A binder for a protein surface that mixes nonpolar side chains with acids and bases faces a chemical trade-off. Burying nonpolar surface releases water and generally pays, but burying a charge costs energy unless a partner replaces the lost water. Our example of such a surface belongs to a phytase-like domain-containing protein from Pseudomonas sp. SDI, and our binder is a nanobody. Nothing here was made or tested at the bench: all structures and binding effects are computed.

Target sequence: MGYHEGPALGRGGMSVVSESDSYRYNVFRADDPTQLVGRMEGDGFVRSPENKILYRVNREGFSTKLGKMVGFTRDAGRDGATIVDEHGKALFSVIRV

Starting nanobody: QVQLQESGGGLVQPGGSLRLSCAASGSIASFFFTGWYRQPPGKQREWVATIWRDGLISYADSVKGRFAISRDNAKNTVYLQMNDLKPEDTAVYYCNARLRRNPSWGQGTQVTVSS

Numbering runs sequentially along each chain and follows no antibody scheme. Substitutions are always in the binder, and each mutant is built on the best design so far and compared with it. The starting nanobody has no reliable modelled position on the target, so its residues have no known partners.

We begin in CDR2 with S58F, which exchanges a small hydroxyl side chain for an aromatic ring. The model reports impaired binding. The mutant has no reliable position either, so we cannot say what the ring meets.

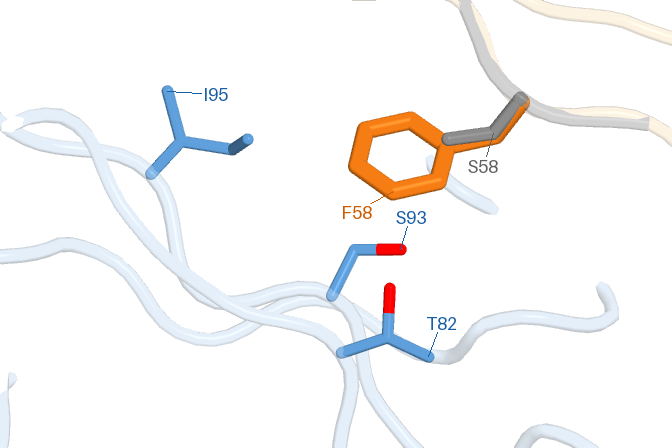
S58F near target T82, S93 and I95, with the old side chain in gray, the new one in orange and target residues in blue. Dashes in these pictures mark polar contacts in a single prediction; only those that persist from model to model count as bonds in the text.

S58E puts a negative charge at the same position. In the computational screen, it is predicted to weaken binding. A carboxylate is costly to strip of water, but with the placement still uncertain we cannot tell whether that matters here.

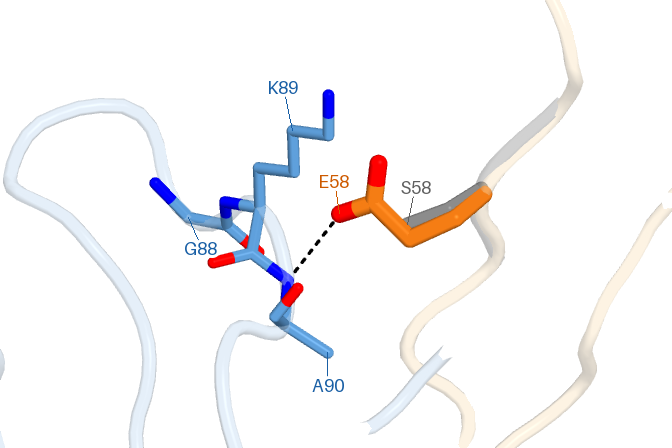
S58E with target G88, K89 and A90.

The next mutant combines F33K in CDR1, S58G in CDR2 and R100A in CDR3, trading a ring for a charge and cutting back two side chains. The modelled association seems to deteriorate. No dependable complex forms, and the three effects cannot be separated.

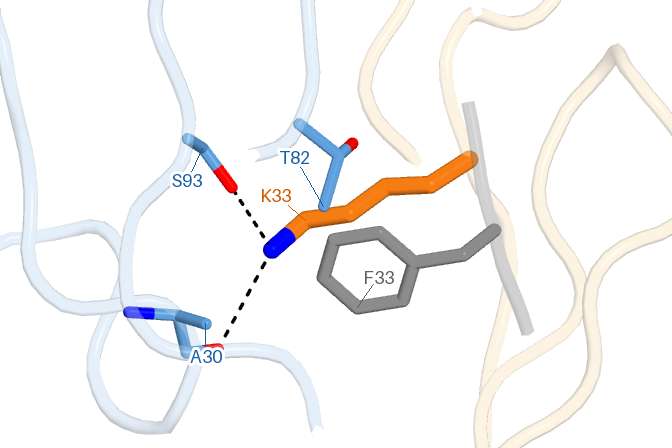
F33K with target A30, T82 and S93.

R98K, in CDR3, keeps the positive charge but replaces a flat guanidinium group with an amine. Predicted binding is diminished. The binder's position remains unresolved, though the result suggests that charge alone does not make these residues interchangeable.

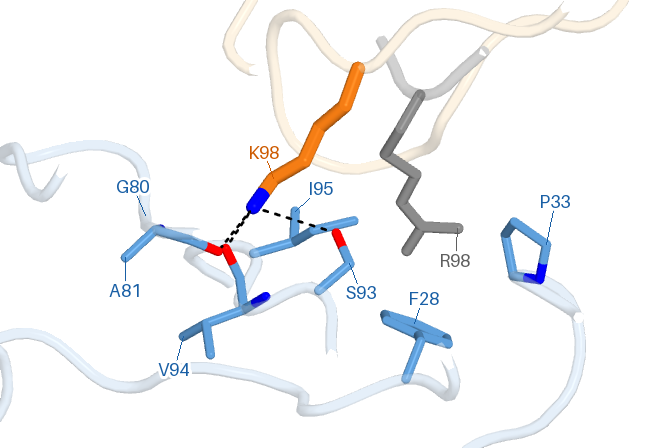
R98K with target F28, P33, S93, I95 and their neighbors.

R98T removes that charge and leaves a short, branched side chain. Applied to the best design so far, it is predicted to disfavor binding. There is no trustworthy interface from which to read a cause.

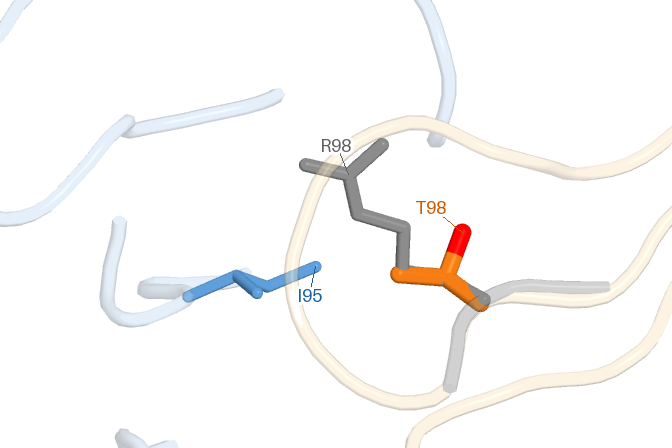
R98T beside target I95.

Now take R53M and D54N in CDR2 together with R98H, replacing three charged residues with largely neutral ones. If these are introduced, the computed verdict is impairment. The binder is still not placed with confidence, and no single substitution can be blamed.

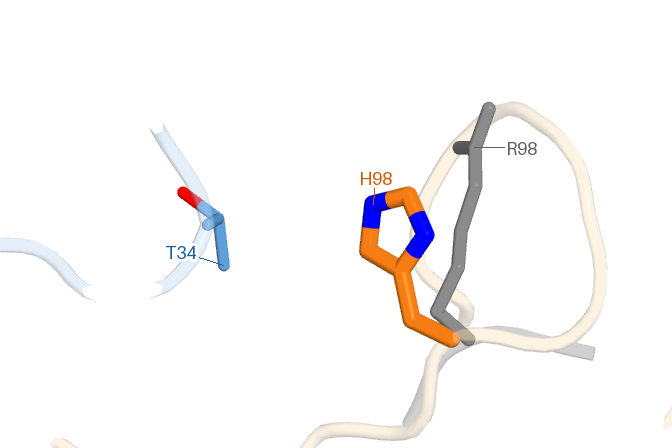
R98H beside target T34.

R98W offers a large, flat side chain without a charge. The model's output is poorer binding, again with no settled complex. An indole evidently does not substitute for arginine in this design.

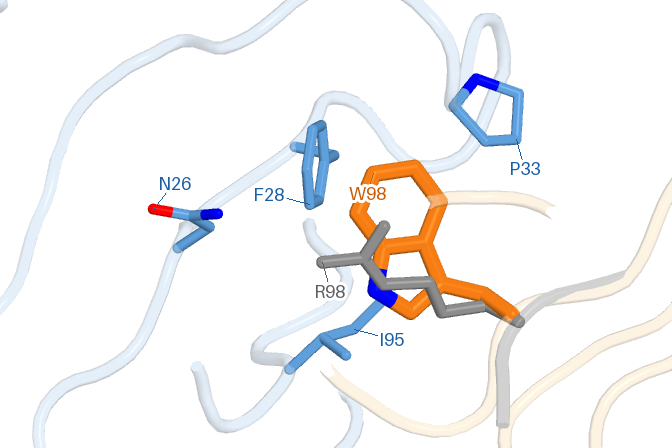
R98W with target N26, F28, P33 and I95.

R53Y swaps a CDR2 cation for an aromatic ring bearing a hydroxyl. The screen predicts weaker binding. Tyrosine cannot form a salt bridge, but without a reliable structure any link to the outcome is conjecture.

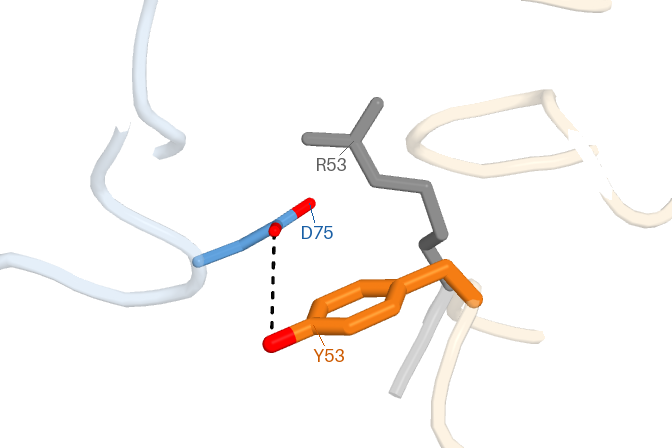
R53Y beside target D75.

R100P removes a charge and a backbone NH from CDR3 while restricting the loop's shape. In the model, the association seems to worsen. The placement stays uncertain, so we cannot tell which change counts.

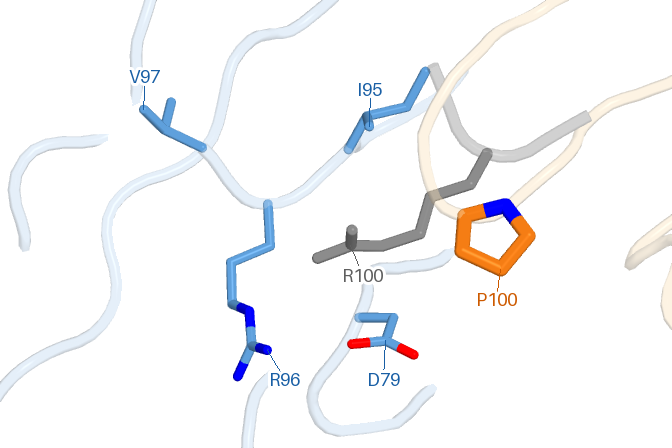
R100P with target D79, I95, R96 and V97.

N96R replaces a short amide at the base of CDR3 with a long cation. Computed binding is reduced, and there are no reliable contacts to explain why.

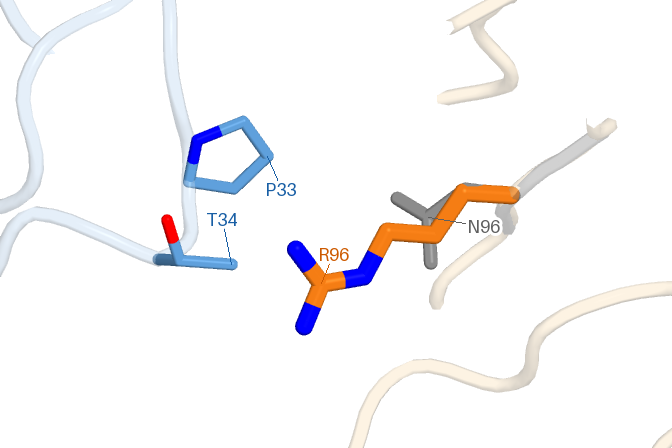
N96R with target P33 and T34.

F32V shrinks a CDR1 ring to a small branched hydrocarbon. The calculation finds that it disfavors binding. Less nonpolar surface is a plausible reason, although the complex remains undefined.

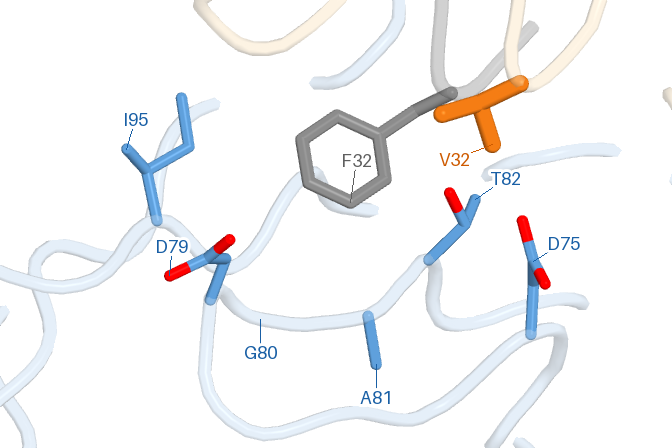
F32V with target D75, D79, G80, A81, T82 and I95.

D54W replaces a CDR2 carboxylate with the bulkiest aromatic side chain. The predicted verdict is impairment. Here too the binder finds no definite position, leaving lost charge and added bulk equally possible as causes.

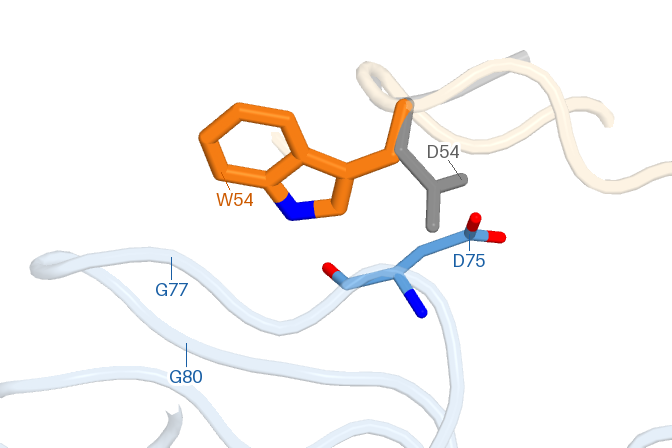
D54W with target D75, G77 and G80.

I57L, also in CDR2, keeps size and hydrophobicity but moves the branch one carbon away from the backbone. The model reports greatly improved binding, and the nanobody now takes a defined position on the target. Yet L57 makes no persistent contact with it, so contacts do not explain the gain. Perhaps removing the β-branch lets CDR2 adopt a shape that presents neighboring residues better. I57L is carried forward.

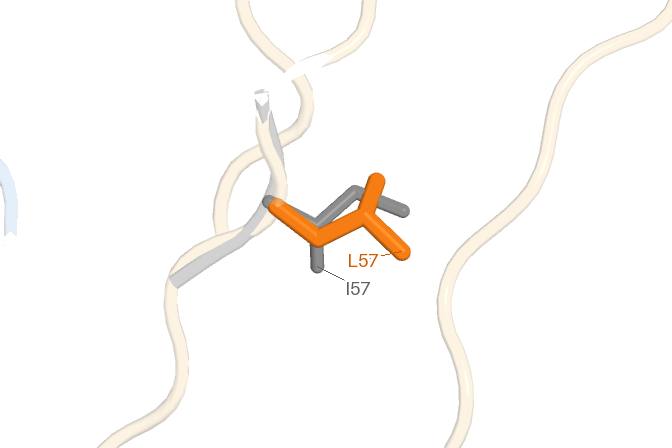
The I57L side chains, with no target residue near enough to draw.

Consider R98Y. In the best design so far, binder R98 lies against target F28 and I95 and hydrogen bonds to the backbone of target P33. The substitution is predicted to weaken binding greatly, and the defined position is lost. Arginine probably suits this spot because it offers both a long, flexible chain for packing and hydrogen-bond donors at its tip. That reading fits the earlier results with lysine, threonine and tryptophan, none of which reproduces its geometry, although those came from a design with no settled position.

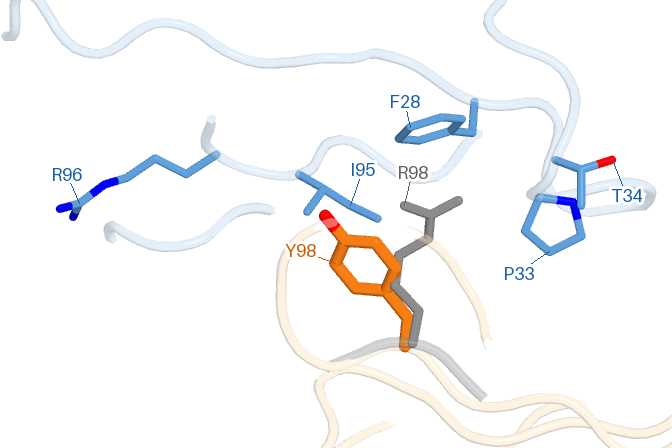
R98Y with target F28, P33, T34, I95 and R96.

L56I changes a CDR2 leucine that rests against target R74 and A90. The modelled association seems to deteriorate. I56 only grazes target V84, G88 and A90. Elsewhere, binder F32 gains contact with target G80 and binder W52 with target P33, but binder Y37 leaves P33 and binder R53 loses its salt bridge to target D79. Branching next to the backbone probably fits this spot less well and shifts the surrounding interface. Isomers need not be equivalent.

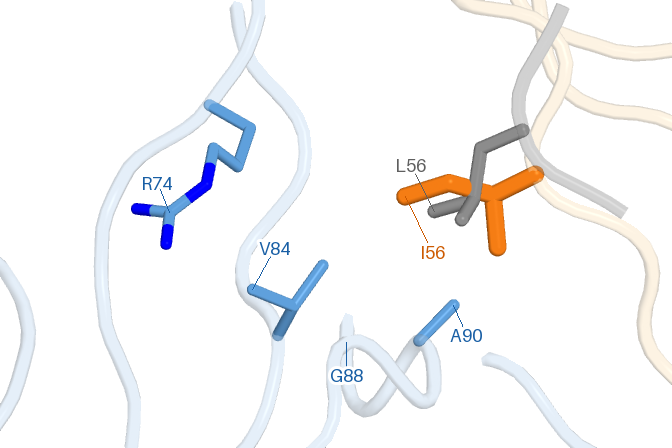
L56I with target R74, V84, G88 and A90.

The next mutant combines F33W, W52F and P103L, one in each CDR. Beforehand, binder F33 packs against target P33, binder W52 covers target A30, A90 and S93, and binder P103 just brushes target T34. Predicted binding is enhanced, and all three are kept.

W33 now spans target P33 and T34, F52 retains A30 and A90 while giving up S93, and L103 rests properly against T34. The framework adjusts too: binder Y37 moves from target P33 to T34, and binder W47 reaches target D32. In CDR1, F32 gains target G80. Fuller coverage of the target loop from D32 to T34 is a likely reason for the gain, since rings and leucine pack well on proline and on threonine's methyl group. No one substitution can be given the credit.

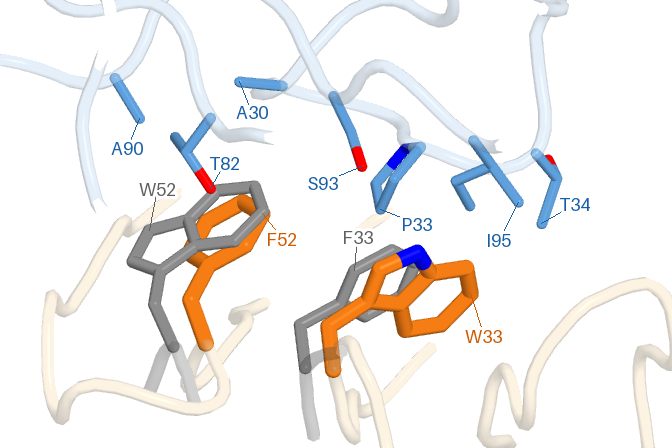
W52F and F33W with target A30, P33, T34, T82, A90, S93 and I95.

Now we apply F52I, N96H and R100K. Binder F52 sits on target A30 and A90, binder N96 lightly touches target T34, and binder R100 lies near the like charge of target R96. Together they are predicted to disfavor binding strongly, and the complex is no longer reliably placed. Isoleucine may cover the two alanines less well than a ring, histidine may crowd its surroundings, and lysine leaves the like charge in place. This mutant cannot distinguish among those possibilities.

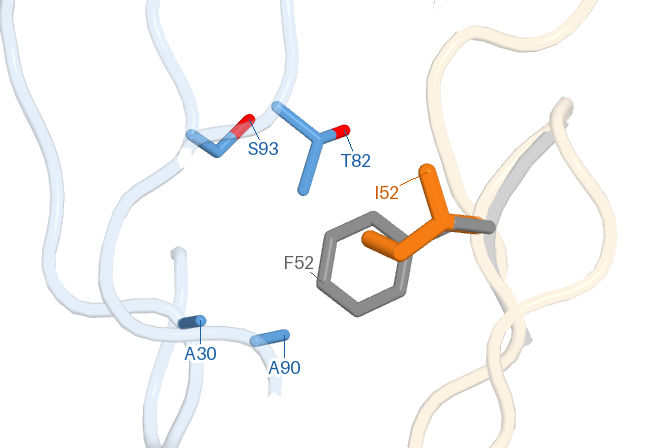
F52I with target A30, T82, A90 and S93.

S58A removes the hydroxyl from a CDR2 serine that only skims target A30. The computed verdict is improvement, and A58 is retained. It touches A30 just as lightly, so the contacts offer no explanation. A small nonpolar group may be easier to accommodate here, which would fit the poorer predictions for phenylalanine and glutamate. Those were made before the binder had a defined position, however, and the glycine variant carried other substitutions.

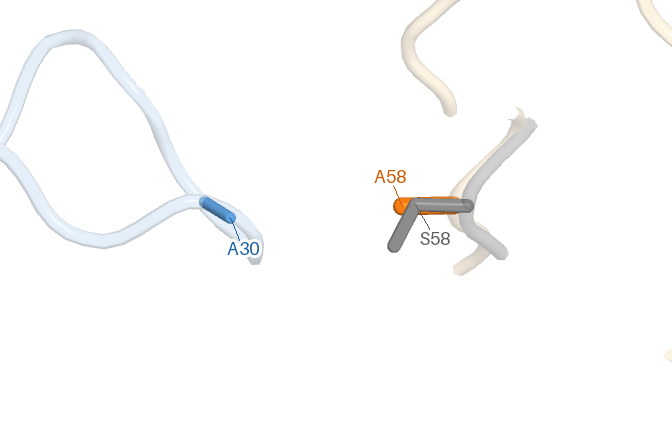
S58A beside target A30.

L99Q makes a CDR3 residue polar, at a position where leucine has no lasting contact with the target. The model reports improved binding, and the substitution is kept. Q99 makes no lasting contact either, but its neighbor R100 now packs against target R96 and hydrogen bonds to the backbone of target V97, while binder F32 loses target G80. Glutamine may be more comfortable in water and let the loop settle with R100 better placed.

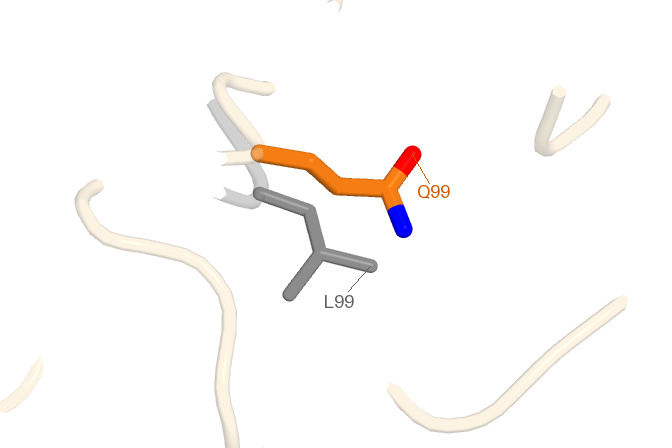
The L99Q side chains, with no target residue near enough to draw.

This design is the best overall. It carries F33W, W52F, I57L, S58A, L99Q and P103L, has a confidently modelled interface, and is predicted to bind far better than the start.

Final nanobody: QVQLQESGGGLVQPGGSLRLSCAASGSIASFFWTGWYRQPPGKQREWVATIFRDGLLAYADSVKGRFAISRDNAKNTVYLQMNDLKPEDTAVYYCNARQRRNLSWGQGTQVTVSS

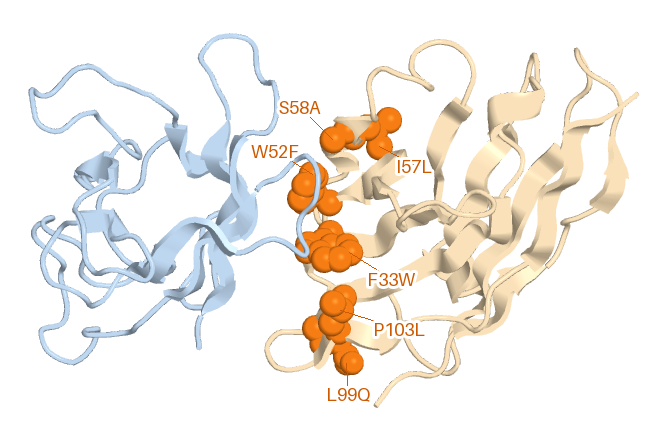
The final complex, with the target in pale blue, the binder in pale orange and side chains that differ from the start as orange spheres.

What, then, does this target want? The predictions favor aromatic and nonpolar cover for its loop from D31 to T34, supplied by binder W33 and L103 and by framework Y37, W47 and T50, with Y37 also hydrogen bonding to target D32. They favor a ring at binder position 52 over target A30 and A90, leucine at 56 against target R74 and A90, and phenylalanine at 32 against target D79 and I95. Arginine at binder position 98, which ends up packed on target I95, is preferred to every replacement tried.

Among the charges, the model pairs binder R53 with target D75 and binder D54 with target R74. It tolerates like charges nearby, with binder D54 close to target D75 and binder R100 against target R96, the latter perhaps offset by its backbone hydrogen bond. Where there is little or no contact, the predictions favor leucine at binder position 57, alanine at 58 and glutamine at 99. They argue against isoleucine at 56 or 57 and against replacing R98. More tentatively, since those mutants had no reliable structure, they also discourage bulk or a negative charge at 58, shrinking F32, putting arginine at 96 or proline at 100, and trading the charges at 53 and 54 for rings.